Student: A glutamate on a helix of the target, a ferredoxin from Ignavibacteriota, meets both CDR1 and CDR2 of this nanobody binder.

The target is: MPWIITRLCADCQDTACVKVCPVDCIYGLTVDDSNYRKQLFIHPEECINCAACEPECPWGAIFEDAATPEIFKEDIEINAKIFEAHPKEEFTTTPEPIKTHPSPEEIEENYKKWGYQK

The starting binder is: QVQLVESGGGLVRPGGSLRLSCAASGSDLSRYIMGWYRQAPGKQRELVARIGSLGYTNYADSVKGRFTISRDNAKNAVYLQMNSLKPEDTAVYYCNAYKGLKPDNDYWGQGTQVTVSS

Here is the predicted structure of the unmutated complex.
Amino acid sequence: MPWIITRLCADCQDTACVKVCPVDCIYGLTVDDSNYRKQLFIHPEECINCAACEPECPWGAIFEDAATPEIFKEDIEINAKIFEAHPKEEFTTTPEPIKTHPSPEEIEENYKKWGYQK
Amino acid sequence: QVQLVESGGGLVRPGGSLRLSCAASGSDLSRYIMGWYRQAPGKQRELVARIGSLGYTNYADSVKGRFTISRDNAKNAVYLQMNSLKPEDTAVYYCNAYKGLKPDNDYWGQGTQVTVSS
């Protein structure tokens, strides 16, 4: 089952997950596109399903496909679609972090932003 | 080894139509992103149209509304229907297929000439 990054990553982008991916398949988009949130994405064809990235995200944004919360099910398709919508030159494996080391309060505020109950 | 073979190029008058075909052999390309690029003499190669494994399409602005990309996974083929052709569409057209963003699954055909001239 592939792993995906949900909208819980949007405008957060800690990037710790990038460092632990053994195949470097976690990407940021380097151009602006209003159809896609500012977050990281896991390439579904490159992912080897090792799960190493999931515990590294302090925002709890990374899920296995089958375990993805219902409110985020559309993010599964979005994680695949972005790599078809943009050429390879518009992706980076060295994205800049936005919010690192969040407090428990910041994480809870992000959950509330998206209506997510862990 | 994957091989891509283009066909359907030729000479056509302005306003005319051509249909390019790209047949793939050596591997099933159903999970690949496939596309057409073109290169006119003295110019850089540019994207014309791209179609993903999920069926999403992307077109260069200069061809939108005139060109249509499609694929037939059962035949391991991709097509470009080119309508309302203009002299500025004159170029060598190359078929491309890639899977993932790494270079090791990125394949190109030899090209087919399209000439739009009175």
């Amino acid at each position: 089952m592939p792993w995906i990054i949900t909208r819980l990553c949007a405008d957060c982008q800690d990037t710790a997950c990038v460092k632990v991916c053994p195949v470097d398949c976690i990407y940021g988009l380097t151009v602006d596109d209003s159809n896609y949130r500012k977050q990281l994405f896991i390439h579904p064809e490159e992912c080897i399903n090792c799960a190493a990235c999931e515990p590294e995200c302090p925002w709890g944004a990374i899920f296995e496909d089958a375990a993805t919360p219902e409110i985020f099910k559309e993010d599964i398709e979005i994680n695949a679609k972005i790599f078809e919508a943009h050429p390879k030159e518009e992706f980076t494996t060295t994205p800049e972090p936005i919010k690192t080391h969040p407090s428990p309060e910041e994480i809870e505020e992000n959950y509330k932003k998206w209506g997510y109950q862990k | 080894q994957v091989q891509l073979v283009e066909s359907g190029g030729g000479l056509v008058r302005p306003g005319g139509s051509l249909r390019l075909s790209c047949a793939a052999s050596g591997s099933d390309l159903s999970r690949y992103i496939m596309g057409w690029y073109r290169q006119a003499p003295g110019k850089q190669r540019e994207l014309v149209a791209r179609i993903g494994s999920l069926g999403y399409t992307n077109y260069a602005d200069s061809v939108k509304g005139r060109f249509t990309i499609s694929r037939d996974n059962a035949k391991n083929a991709v097509y470009l229907q080119m309508n309302s052709l203009k002299p500025e569409d004159t170029a060598v057209y190359y078929c491309n297929a890639y899977k993932g963003l790494k270079p090791d699954n990125d394949y190109w055909g030899q090209g087919t000439q399209v000439t739009v001239s009175s």

Numbering each chain sequentially, what holds them together?

Tutor: Every structure and effect here is a computed prediction, with no binding measurements behind it. That glutamate is target E84, contacted by binder I33, R50, S53 and L54. The binder's CDR3 reaches target loops carrying E45, E46 and K88.

Student: How does the binder mutation R31T affect recognition of the target?

Tutor: Predicted recognition suffers. R31, in CDR1, forms a salt bridge with target E45. The variant has no reliable pose, but a short, neutral threonine presumably cannot replace that charge pairing.

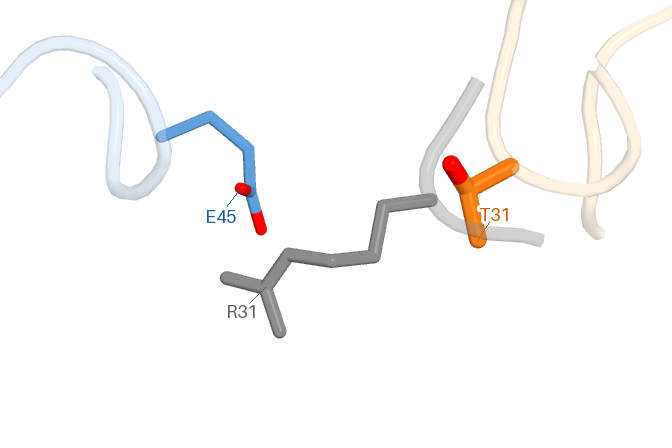
R31T is shown near target E45, with the old side chain gray, the new one orange and the target blue. Dashes in these pictures mark polar contacts in a single prediction; a bond that most other predictions lack is treated as absent in the text.

Student: Does K99G give the target a stronger partner than the parent sequence, our best so far?

Tutor: No, a far weaker one is predicted. K99, in CDR3, rests against target E45. Glycine removes the positive side chain and may loosen the loop, though the resulting geometry is uncertain.

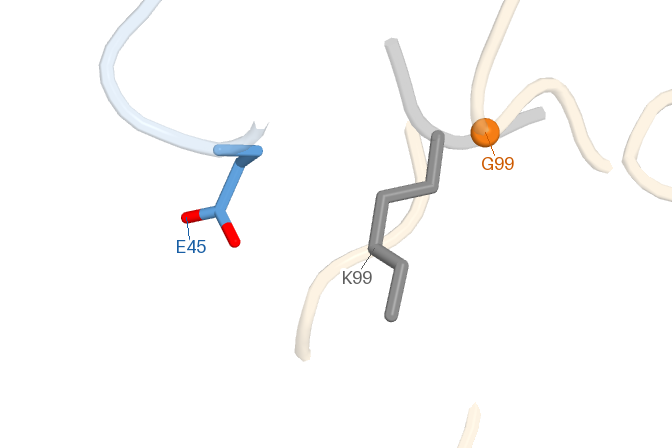
K99G is overlaid on the parent pose beside target E45.

Student: Would binding be better or worse after S53R/G100W?

Tutor: Worse, by prediction. Binder S53, in CDR2, hydrogen-bonds to target E84, while G100, in CDR3, grazes target H43 and E46. Both mutations add bulk, but the variant cannot be placed confidently, and neither can be blamed alone.

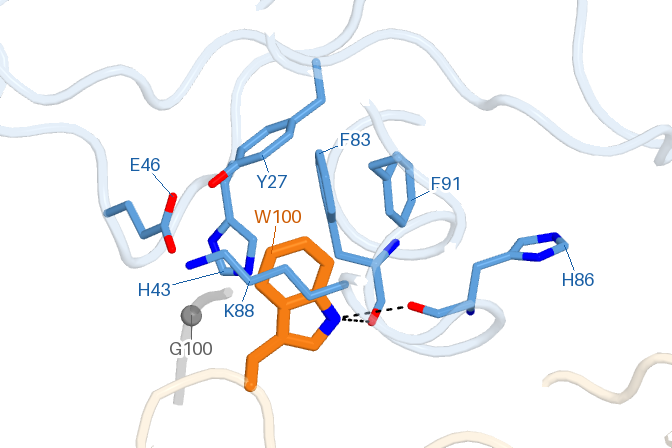
G100W is shown with target Y27, H43, E46, F83, H86, K88 and F91.

Student: Should I prioritize G100V when choosing binders to make?

Tutor: No, predicted binding falls sharply. The glycine's faint contacts do not explain this, and valine yields no dependable pose. A branched side chain may crowd the site or restrict the loop's backbone.

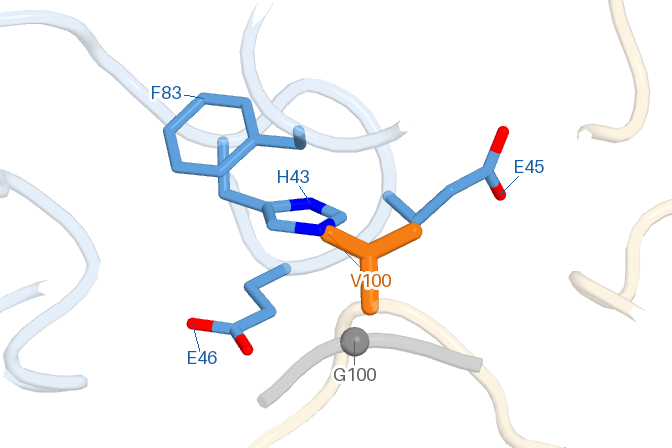
G100V is overlaid on the parent pose near target H43, E45, E46 and F83.

Student: How does S53I/L101I bind compared with the parent sequence?

Tutor: It is expected to bind more weakly. Binder L101, in CDR3, nestles among target Y27, H43, F83, K88 and F91. Isoleucine branches closer to the backbone and may fit this largely aromatic pocket poorly, while S53I removes a hydroxyl beside target E84. The pose is unresolved, and either mutation could be responsible.

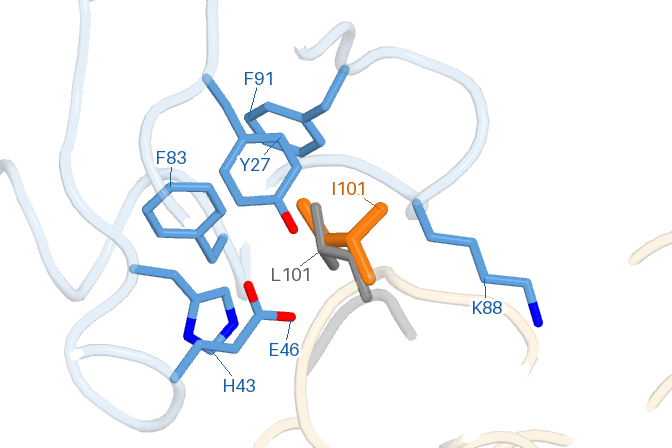
L101I is shown with target Y27, H43, E46, F83, K88 and F91.

Student: What does R31W/K102V do to recognition?

Tutor: Modelled recognition suffers. Binder K102, in CDR3, hydrogen-bonds to target Y27 and the backbone of V23 and D24, and forms a salt bridge with E46. With R31 also replaced, the binder loses positive charges facing an acidic surface. That is a plausible cause, though the effects are inseparable and the new contacts unknown.

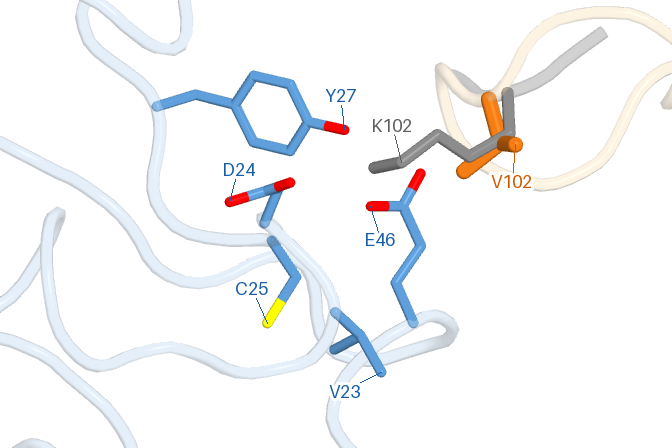
K102V is overlaid on the parent pose near target V23, D24, C25, Y27 and E46.

Student: Could G52D make a stronger partner?

Tutor: No, the prediction is a weaker one. G52, in CDR2, only brushes target E84. No trustworthy pose emerges, but an aspartate there might repel the glutamate. The starting design remains the parent sequence.

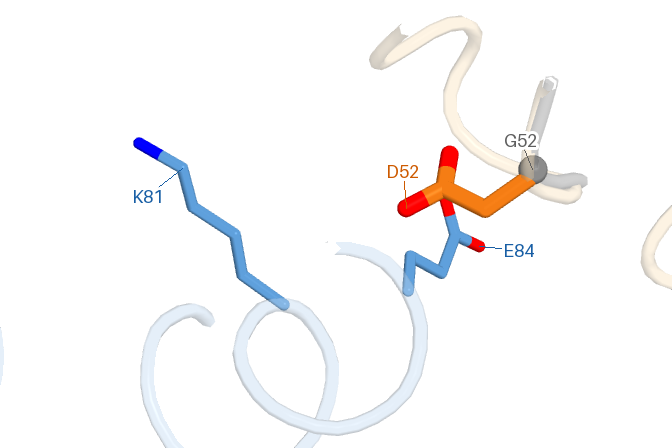
G52D is overlaid on the parent pose beside target K81 and E84.

Student: Would the nanobody bind better or worse after Y56D?

Tutor: Better, by prediction, so Y56D enters the parent sequence. The CDR2 tyrosine hydrogen-bonds to target E77 and lies against K81, whereas aspartate merely skims E84, so local contacts do not explain the gain. Elsewhere, binder Y37 gains a hydrogen bond to target E89, and binder R50 and K102 settle against target H86 and E46, respectively. Binder L54 loses its backbone hydrogen bond to E84. The nanobody may seat better overall without the bulky ring.

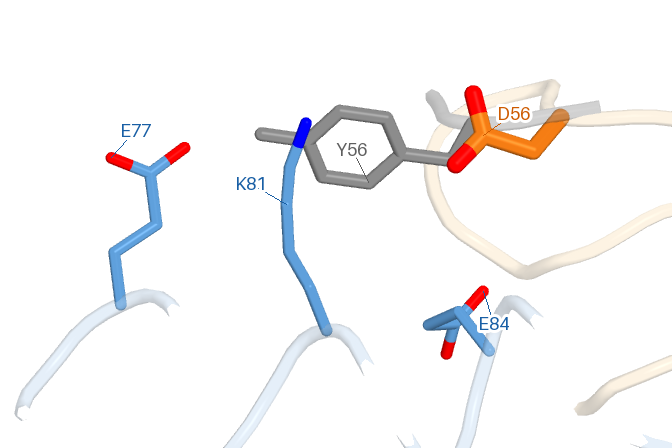
Y56D is shown with target E77, K81 and E84.

Student: Does G52A deserve priority?

Tutor: Yes, predicted binding rises, and the mutation is kept. Alanine's methyl group turns a glancing contact with target E84 into packing, without the charge that aspartate brings. Binder L54 regains its backbone bond, Y37 presses against target E89, and binder N96 hydrogen-bonds to target K88, although binder I33 eases off E84.

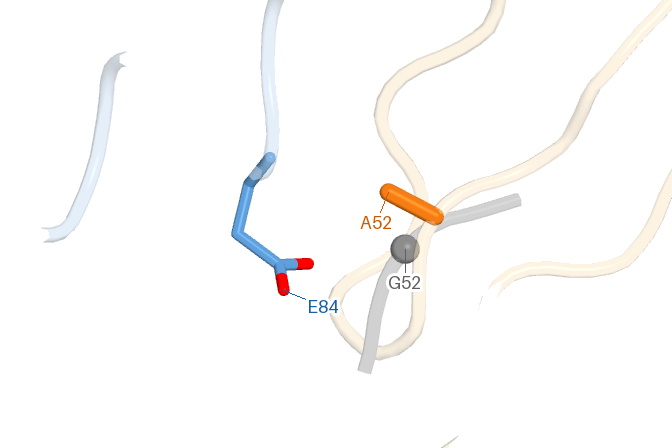
G52A is shown beside target E84.

Student: Describe how S53Y binds relative to this parent sequence.

Tutor: Far more weakly, as modelled. Serine hydrogen-bonds to target E84 through both backbone and side chain, while tyrosine only leans on it. The ring probably carries the hydroxyl too far out. A preference for a small polar residue also fits the variants containing S53R and S53I.

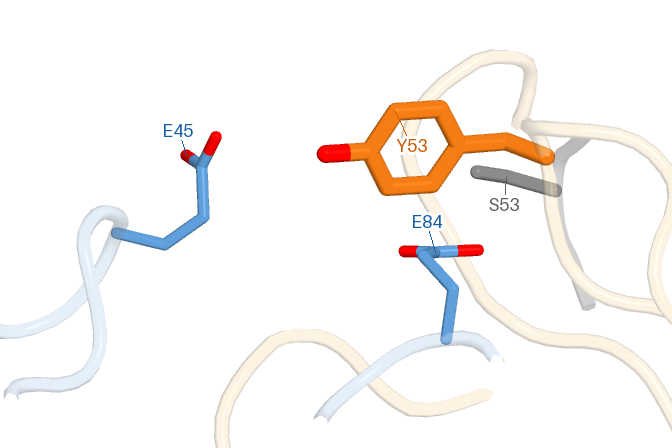
S53Y is shown with target E45 and E84.

Student: How is recognition affected by N58I?

Tutor: It is predicted to suffer greatly. N58, in CDR2, hydrogen-bonds to the backbone of target A85. Isoleucine's side chain cannot do that, which is a likely cause, though its placement is uncertain.

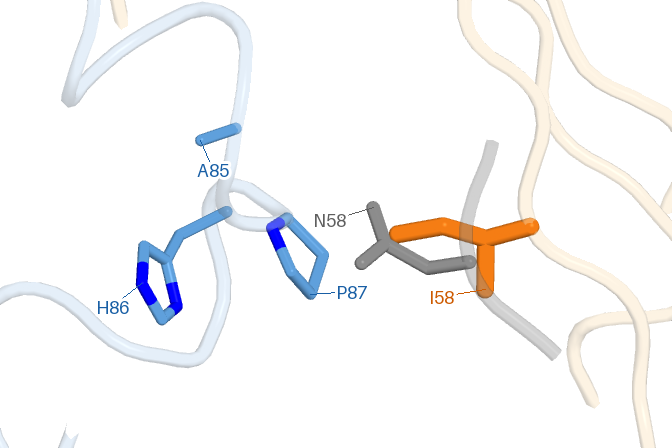
N58I is shown with target A85, H86 and P87.

Student: Is Y98R a stronger partner for the target?

Tutor: No, a much weaker one is expected. Y98, in CDR3, lies along target K88 and hydrogen-bonds to its backbone. Arginine removes the ring and could put positive charge beside that lysine, but there is no firm pose to confirm it.

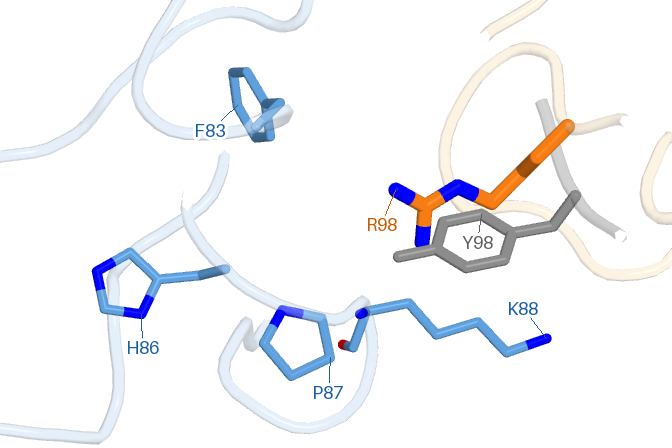
Y98R is shown with target F83, H86, P87 and K88.

Student: And is binding better or worse with Y98F?

Tutor: Far worse, in the prediction. Phenylalanine keeps the ring and lacks only the hydroxyl. Its contacts are uncertain, but together with Y98R, this suggests that tyrosine's hydrogen bond to the target K88 backbone matters.

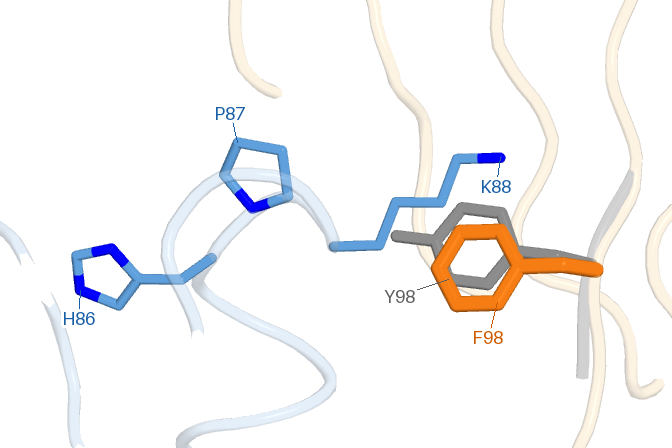
Y98F is overlaid on the parent pose near target H86, P87 and K88.

Student: Should I put G100S ahead of the parent sequence?

Tutor: There is no particular reason to; computed binding is about the same, and glycine stays. Serine rests against target E46, where glycine hardly reaches H43 or E46. Given the valine and tryptophan variants, there seems to be room for a small side chain only.

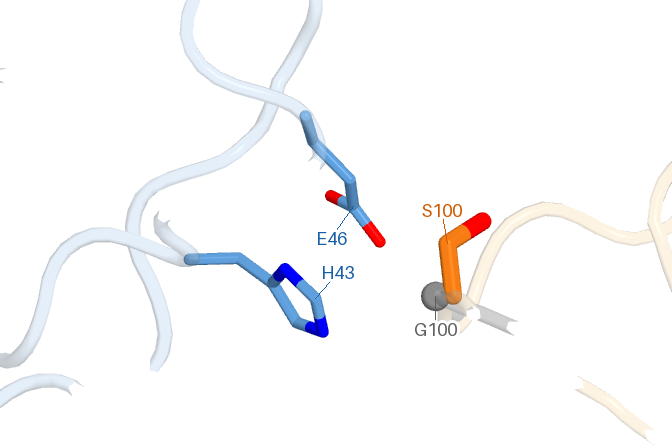
G100S is shown with target H43 and E46.

Student: How does the I33A/K99R variant compare?

Tutor: It is predicted to bind more tightly and becomes the parent sequence. Binder K99 by now only grazes target E45, whereas arginine forms a salt bridge with it. In CDR1, I33 lightly touches target F83 and E84, and alanine makes no lasting contact. Binder D56 also gains packing against target E84 and A85. The salt bridge is an attractive explanation, consistent with K99G, but neither mutation is tested alone.

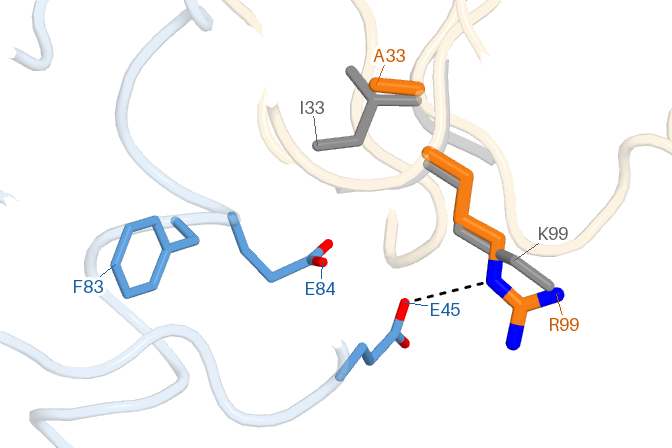
I33A/K99R is shown with target E45, F83 and E84.

Student: What effect does R50H have on recognition?

Tutor: Predicted recognition suffers badly. R50, in CDR2, hydrogen-bonds to the backbone of target F83, E84 and H86 and lies against P87. Histidine keeps only the P87 contact, probably being too short to reach those carbonyls. Binder L101 gains packing with target H43, but binder L54 loses its backbone bond and D56 its packing.

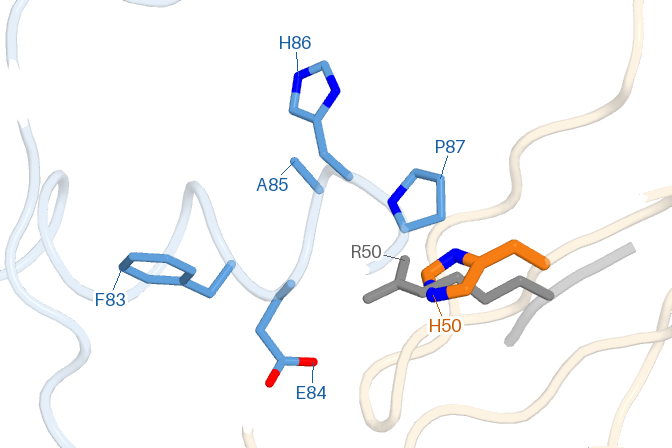
R50H is shown with target F83, E84, A85, H86 and P87.

Student: Does N58L offer the target a stronger partner?

Tutor: No, a far weaker one, as computed. Leucine preserves asparagine's contact with target P87 but loses the bond to the A85 backbone. Binder R50 also lets go of target P87 and the F83 backbone, and binder L54 loses its bond to E84. As with N58I, similar size seems no substitute for the amide.

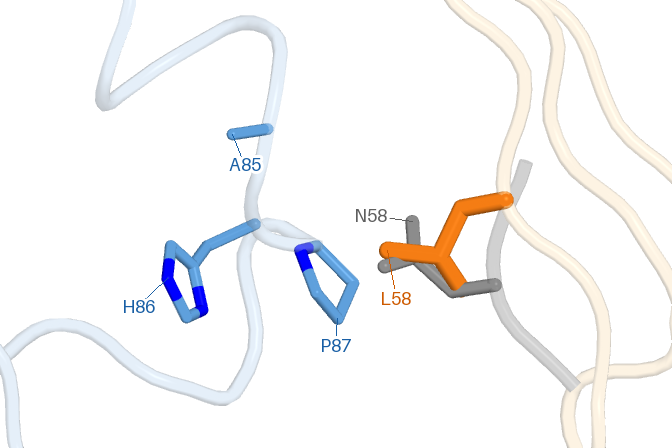
N58L is shown with target A85, H86 and P87.

Student: Which design is best overall?

Tutor: The one carrying I33A/G52A/Y56D/K99R, which is predicted to bind far better than the start and has a confidently modelled interface.

Its sequence is: QVQLVESGGGLVRPGGSLRLSCAASGSDLSRYAMGWYRQAPGKQRELVARIASLGDTNYADSVKGRFTISRDNAKNAVYLQMNSLKPEDTAVYYCNAYRGLKPDNDYWGQGTQVTVSS

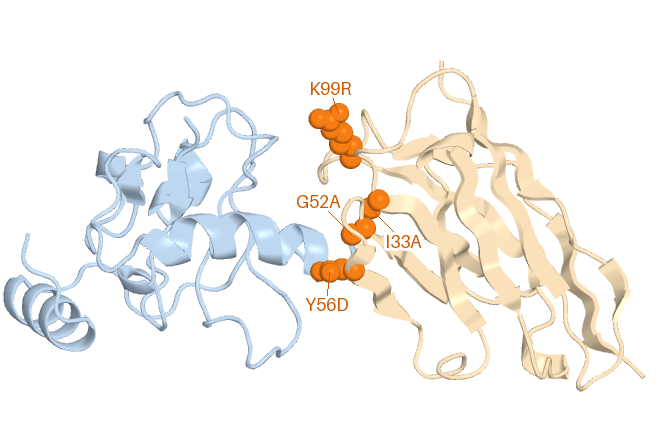
The final complex shows the target in pale blue and the binder in pale orange, with the I33A/G52A/Y56D/K99R side chains as orange spheres.

Student: What does this target want from a binder?

Tutor: The predictions favor side chains that hydrogen-bond to the target backbone between F83 and K88: binder R50, N58 and Y98. Around target E84, they favor small residues, binder A52 and S53, with aspartate over tyrosine at 56. They also favor positive charge facing target E45 and E46, from binder R31, R99 and K102, and keeping L101 in the aromatic pocket, though the evidence for R99, L101 and K102 comes from paired mutations.

They argue against removing those hydrogen-bonding groups or positive charges, placing an acid at binder position 52, or adding bulk at 53 or 100.